The binder covers a surface of bacterial 4a-hydroxytetrahydrobiopterin dehydratase made up of a helix bearing a tyrosine among charged side chains, the loop leading into that helix, and a partly hydrophobic stretch near the N-terminus.

Target sequence: MDNWKIEPPKLKKEYKFKNFLSAINFVNEVAKISEELNHHPNIYIYYNVVIIETWTHSENGITEKDYELAKKIDGILEQSNQK

The binder is a 126-residue nanobody that starts as: QVQLVESGGGLVQAGDSLRLSCAASGRTSSIGAMAWFRQAPGKEREFVAAITWRYDFIYYADSVRGRFTISKDNAKNTVNLRMNSLKSEDTAIYYCAAIRRRKPSNPFRPEYYDYWGQGTQVTVSS

Backbone model:
Amino acid sequence: MDNWKIEPPKLKKEYKFKNFLSAINFVNEVAKISEELNHHPNIYIYYNVVIIETWTHSENGITEKDYELAKKIDGILEQSNQK
Amino acid sequence: QVQLVESGGGLVQAGDSLRLSCAASGRTSSIGAMAWFRQAPGKEREFVAAITWRYDFIYYADSVRGRFTISKDNAKNTVNLRMNSLKSEDTAIYYCAAIRRRKPSNPFRPEYYDYWGQGTQVTVSS
């Protein structure tokens, strides 16, 4: 699944990696972006699979903050996709 | 505050293609997402496709996935719907709609949309 799913009240995406270290490296990059935006997702790690969920608690739903975070998280892989 | 005007509707035959356009005017910087809904006679308005304005996330109804393509043109403040392989069940009034920025949104649900166009008729004959 290449797009973020709308599962109210959350925006959700699953990423699959070739190995555990690649998944952890991705999670660390997500953490950096989350701190820069001061907007933090739930992150679930199942070996080489990472699931990201984001929502805006104060609004009890999906806002532009969540779409901004989602776009930047996708960007992690786009800038490194030449590997 | 935001005015939406649809165009491009008409009468076509099954299997044909058609392109709808929706021009937005007014306070267009307040738009967070735009969508197409449709309503056939005697039926409720149903979701067709949506695009988030700033971040380009795209969503389709299952009934149109693979046949319809939504796109936007930021310079013209327009959203387009290219409809290929049209079927008689695609016959409906097609409405353009927009959700404001800076509020909770669900692009699939019409009650989240703040602005609506007047609609354009699409009729697909066999």

Numbering runs sequentially along each chain and follows no antibody scheme. All structures and changes in binding here are computed predictions, not laboratory measurements.

In the starting model, the binder's CDR2 lies across target Y67, E68, A70 and K71 in the helix and reaches N3, W4 and I6 near the N-terminus. CDR3 meets target I6, E59, I62 and E64. Each round makes one substitution in the current lead, the best design so far.

## Round 1: position 32

What does G32→R in the binder's CDR1 do? It brings a large predicted loss, so the starting design stays. Glycine only grazes target E64. Arginine could in principle pair with that acid, but the variant cannot be placed reliably on the target. The loop may lack room for a long side chain.

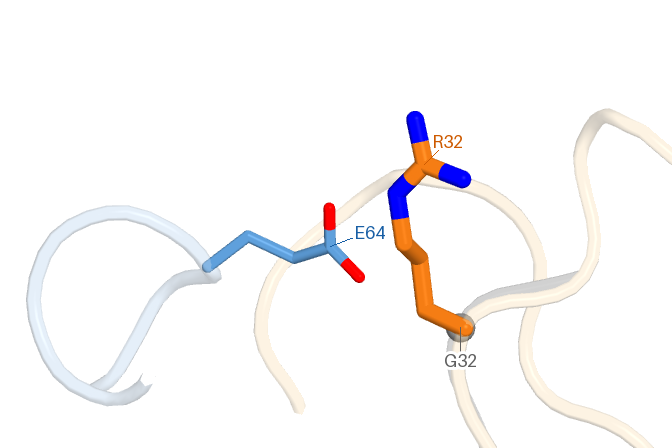
G32→R near target E64, with the variant laid onto the earlier pose, the old residue gray, the new one orange and target residues blue. These views use one predicted model apiece and draw its polar contacts as dashes; the text counts only contacts that most of the models share.

## Round 2: position 106

How does N106→I in CDR3 fare? It underperforms badly in silico and is dropped. Asparagine makes only glancing contact with target I6 and P8. Isoleucine would seem to suit those nonpolar neighbours, yet no dependable complex emerges, and the contacts do not explain why.

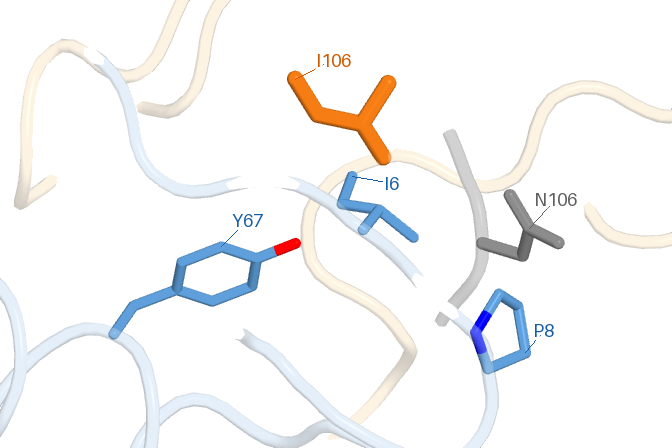
N106→I laid onto the earlier pose, beside target I6, P8 and Y67.

## Round 3: position 59

What follows from Y59→L in CDR2? A large predicted loss rules it out. Tyrosine hydrogen-bonds to the backbone of target W4 and rests against I6, whereas the leucine variant has no trustworthy placement. Leucine is shorter and lacks a hydroxyl, so it probably cannot fill both roles.

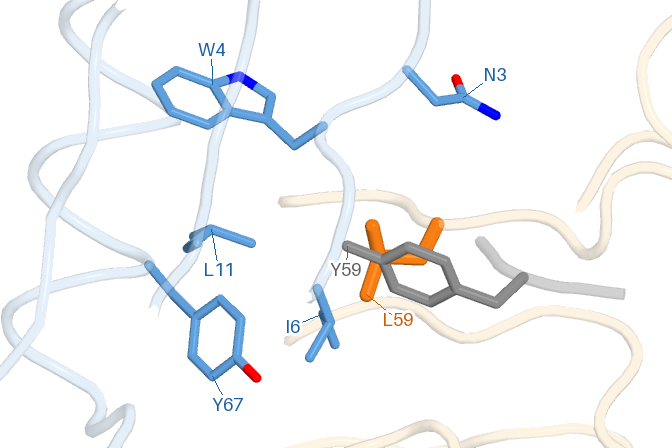
Y59→L with target N3, W4, I6, L11 and Y67.

## Round 4: position 106

What happens with the binder substitution N106→S? It falls far behind the current lead in silico. The light contact with target I6 and P8 gives way to an uncertain binding arrangement. Since a small polar residue and a hydrophobic one both lose, asparagine may be helping to shape CDR3.

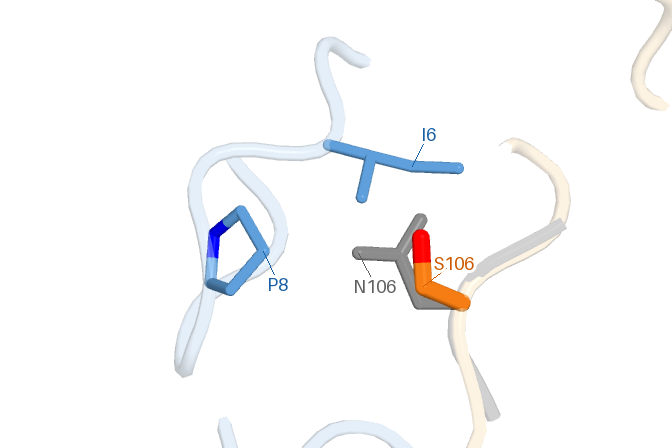
N106→S laid onto the earlier pose, near target I6 and P8.

## Round 5: position 57

How does F57→L in CDR2 compare? It underperforms in silico and is set aside. The phenylalanine ring touches target W4, Y67, A70 and K71, bridging the N-terminal stretch and the helix. With leucine, the binder's position is unresolved, which suggests that hydrophobicity alone cannot replace a broad, flat ring.

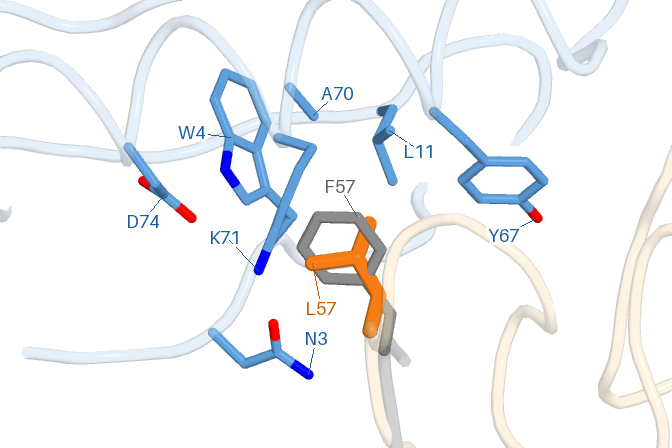
F57→L among target residues including W4, Y67, A70 and K71.

## Round 6: position 104

What is the effect of P104→L in CDR3? It gives a predicted gain and becomes the current lead. Proline sits against target E59. Leucine instead contacts target I62, T63, E64 and Y67, and its backbone hydrogen-bonds to that of I62, a type of bond that binder S105 gives up.

Binder R54 and Y55 also gain contact with target E64, and binder R101 adds a main-chain hydrogen bond to it. Unlike proline, leucine has a backbone NH to donate. That and its longer nonpolar reach plausibly let CDR3 settle against the start of the helix.

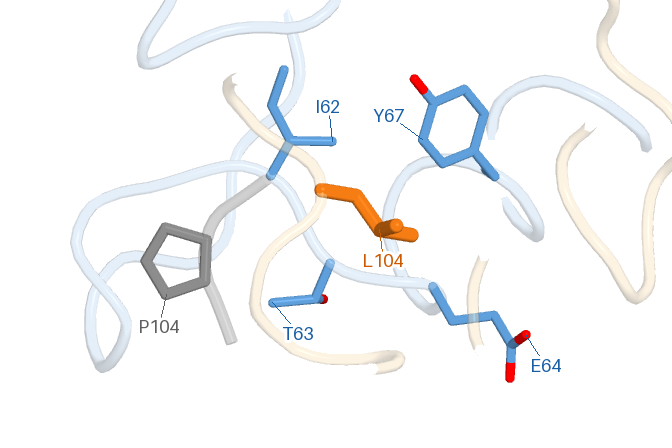
P104→L with target I62, T63, E64 and Y67, the old binder laid onto the new pose.

## Round 7: position 105

With L104 in the binder, what does S105→V do? The predicted loss is large, and serine stays. Its hydroxyl bonds to the backbone of target I62, while valine bonds there through its main chain. Binder R102 loses contact with target E59, and binder L104 with target E64. Valine branches close to the backbone, which may push the loop out of position.

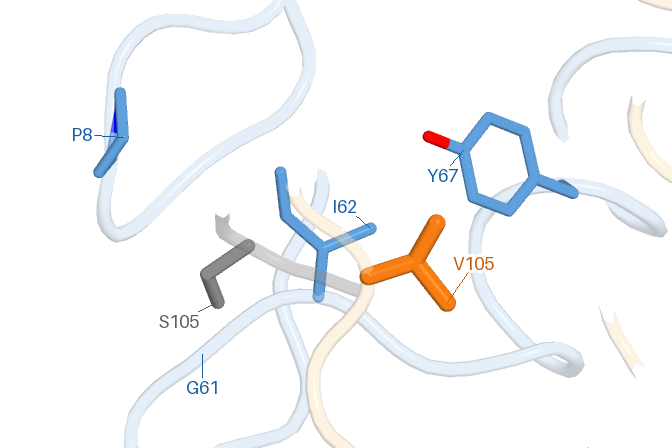
S105→V with target P8, G61, I62 and Y67.

## Round 8: position 101

How does the design respond to R101→S in CDR3? It is essentially unchanged in silico, and the current lead keeps arginine. Serine gives up the salt bridge to target E64 but retains the packing and the main-chain hydrogen bond with that residue. The charge pair seems to add little, as is common for salt bridges exposed to water.

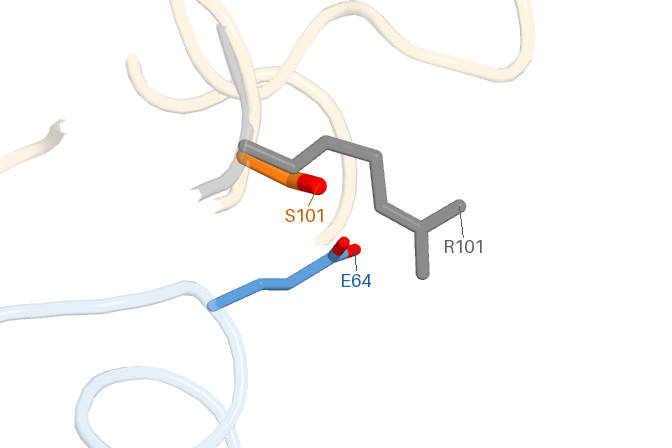
R101→S beside target E64.

## Round 9: position 105

What comes of S105→P in the binder? It underperforms by a wide margin in silico and is discarded. The hydrogen bond to target I62 dwindles to a faint touch. Binder R101 loses its packing and backbone bond with target E64, and binder R102 leaves target E59. Proline is rigid and cannot donate a hydrogen bond, so it probably fits poorly along this target loop.

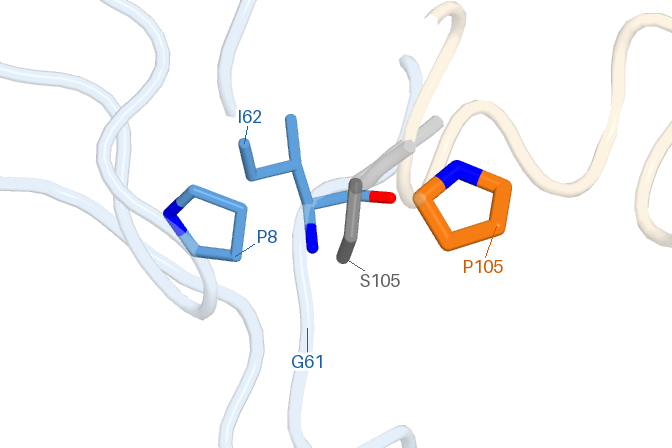
S105→P with target P8, G61 and I62.

## Round 10: position 105

And S105→A at the same binder position? This is a predicted loss, though milder than with valine or proline, and is not kept. Alanine merely brushes target I6 and I62, without serine's hydrogen bond. Target E64 loses its contact with binder R54 and its backbone bond with binder R101, and binder R102 parts from target E59. A methyl group apparently offers too little in exchange for the hydroxyl.

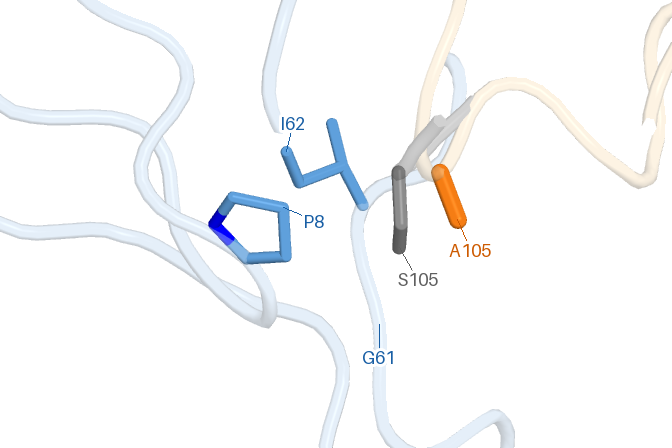
S105→A with target P8, G61 and I62.

## Round 11: position 55

What does Y55→D in CDR2 bring? A large predicted loss leaves the current lead as it is. Tyrosine lies along the helix over target E64, Y67, E68 and K71, while the aspartate variant finds no convincing fit. Likely causes are the missing ring and a negative charge placed near two glutamates.

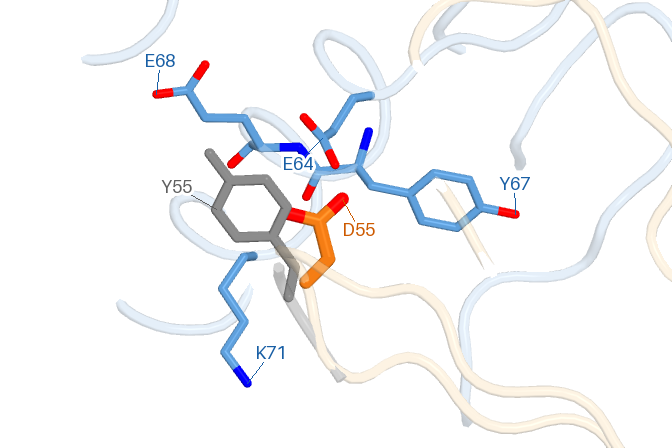
Y55→D laid onto the earlier pose, with target E64, Y67, E68 and K71.

## Round 12: position 57

How does the binder fare with F57→T? It underperforms heavily in silico, so phenylalanine remains. The ring's contacts with target W4, Y67, A70 and K71 are replaced by no reliably modelled interface. Threonine is smaller and more polar than leucine, and its larger loss fits a site that favors a broad nonpolar surface.

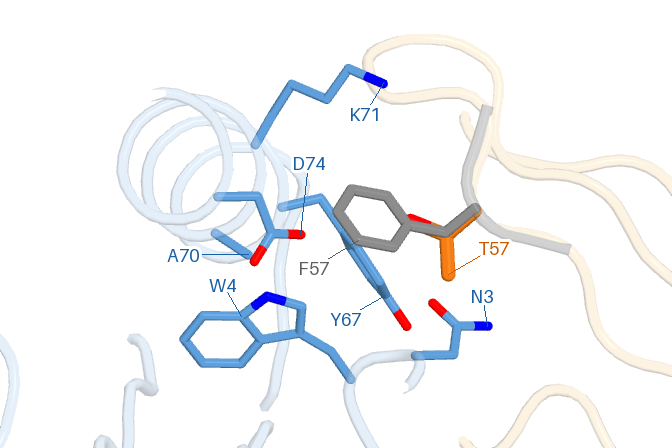
F57→T laid onto the earlier pose, with target residues including W4, Y67, A70 and K71.

## Round 13: position 52

What results from T52→I in CDR2? It outperforms the current lead in silico and is carried forward with L104. Both threonine and isoleucine lean on target Y67, but isoleucine offers the ring more hydrocarbon, a plausible source of the gain.

New hydrogen bonds involving the backbone link binder Y55, L104 and S105 to target K71, Y67 and I62, respectively. In exchange, binder R54 loses its packing and R101 its backbone bond with target E64, and binder R102 leaves target E59.

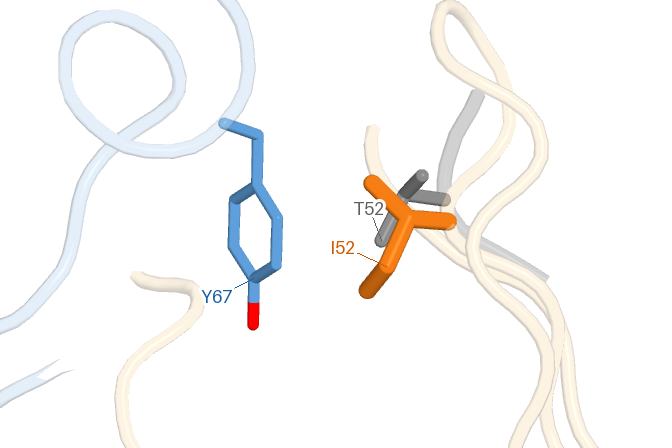
T52→I beside target Y67.

## Round 14: position 59

What happens when the binder takes Y59→H? The result is a large predicted loss, and tyrosine is retained. Tyrosine contacts target N3, W4 and I6 and bonds to the W4 backbone. Histidine keeps I6 but otherwise engages target Y67, through packing and a hydrogen bond.

Binder R54 gains a salt bridge to target E64, yet binder Y55, I58 and L104 lose their bonds to target K71, N3 and Y67, respectively. The shorter ring seems unable to hold the N-terminal stretch.

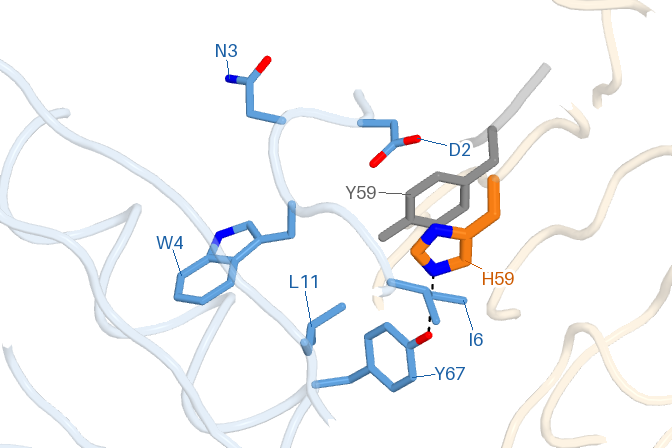
Y59→H with target D2, N3, W4, I6, L11 and Y67.

## Round 15: position 59

What about Y59→P in the binder? It trails the current lead by a long way in silico and is dropped. No credible complex is predicted once tyrosine's contacts with target N3, W4 and I6 are removed. Proline lacks both the reach and the hydroxyl, and it may also distort the binder's backbone.

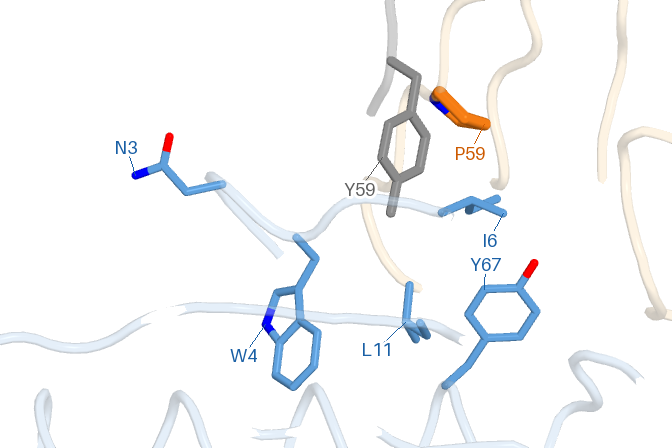
Y59→P with target N3, W4, I6, L11 and Y67.

## Round 16: position 105

How does S105→L in CDR3 compare? It yields a predicted gain and joins I52 and L104 in the current lead. Leucine loses serine's side-chain bond to target I62 but keeps the main-chain one. It also packs against target E64 and Y67 and makes a backbone hydrogen bond to Y67.

Binder L104 gives up its bond to target I62 and its contact with E64, moving to target E59 and G61. Binder Y59 trades target N3 for Y67. Leucine's reach to the helix appears to more than repay the lost hydroxyl.

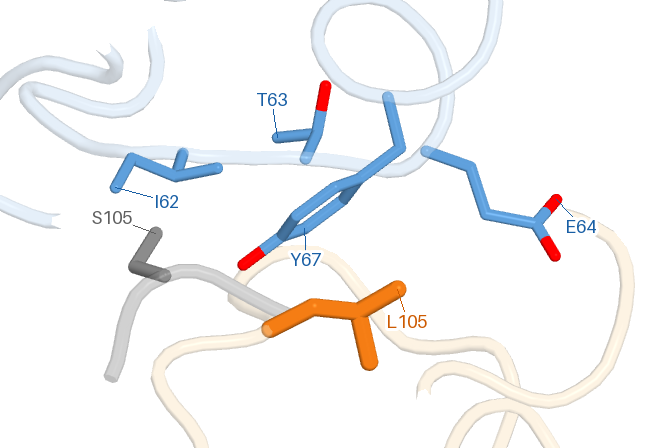
S105→L with target I62, T63, E64 and Y67, the old binder laid onto the new pose.

## Round 17: position 105

What does the binder substitution L105→V change? It underperforms in silico, so leucine stays. Valine only skims target I62, with neither leucine's hydrogen bonds nor its packing against target E64 and Y67. Binder Y59 also loses target Y67, and binder L104 loses target E59 and G61. Both side chains are hydrophobic, so length and branching probably make the difference.

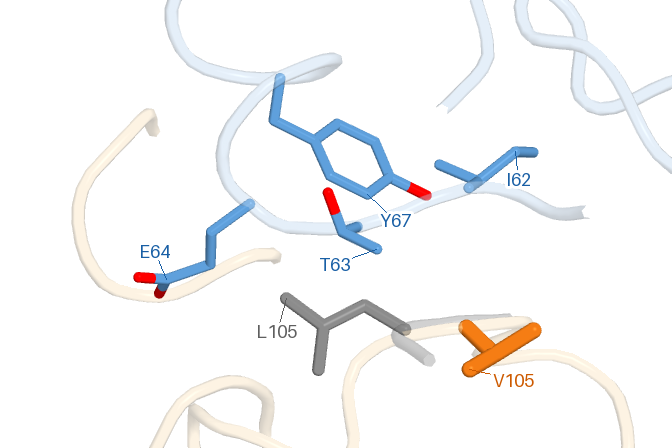
L105→V with target I62, T63, E64 and Y67.

## Round 18: position 108

What is the effect of F108→Y in CDR3? The two designs are about level in silico, and phenylalanine is kept. Either ring rests on target I6, and the added hydroxyl finds no new partner on the target.

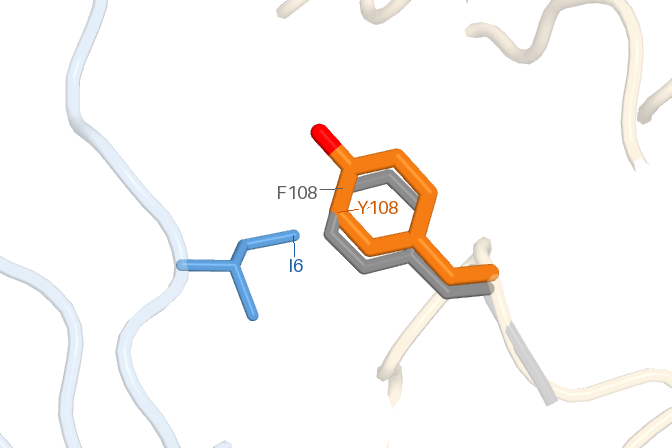
F108→Y beside target I6.

## The resulting design

The best design carries T52→I, P104→L and S105→L. It far outperforms the starting nanobody in silico, although its interface is predicted with only moderate confidence.

Final sequence: QVQLVESGGGLVQAGDSLRLSCAASGRTSSIGAMAWFRQAPGKEREFVAAIIWRYDFIYYADSVRGRFTISKDNAKNTVNLRMNSLKSEDTAIYYCAAIRRRKLLNPFRPEYYDYWGQGTQVTVSS

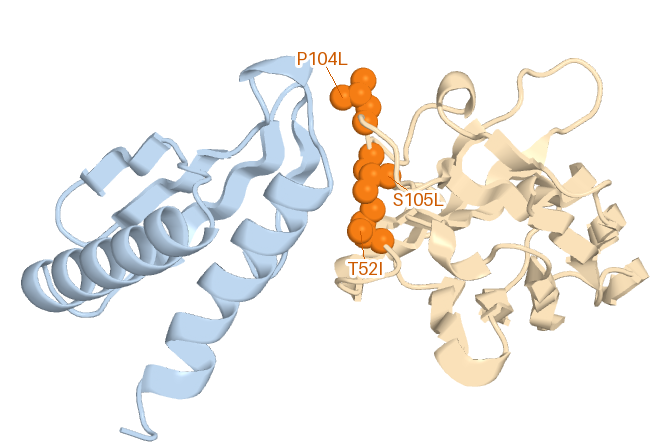
The whole final complex, with the target pale blue, the binder pale orange and the side chains that differ from the start as orange spheres.

## What this target wants

The predictions favor aromatic and aliphatic side chains gathered around target Y67. In CDR2, that means isoleucine at 52 against the ring, tyrosine at 55 along the helix, and phenylalanine at 57 between the helix and target W4. Tyrosine at 59 reaches the target's W4 backbone, and leucine, histidine and proline all replace it poorly.

In CDR3, the predictions favor leucines at 104 and 105. The first ends up against target E59 and G61, while the second pairs its backbone with target I62 and reaches E64 and Y67. There is more latitude at binder position 101, where serine roughly matches arginine, and at 108, where phenylalanine or tyrosine can cover target I6.

The models argue against an acid at binder position 55, smaller nonaromatic residues at 57, and valine, proline or alanine at 105. They also favor keeping binder G32 and N106: both hardly touch the target, yet every replacement tried brings a large predicted loss.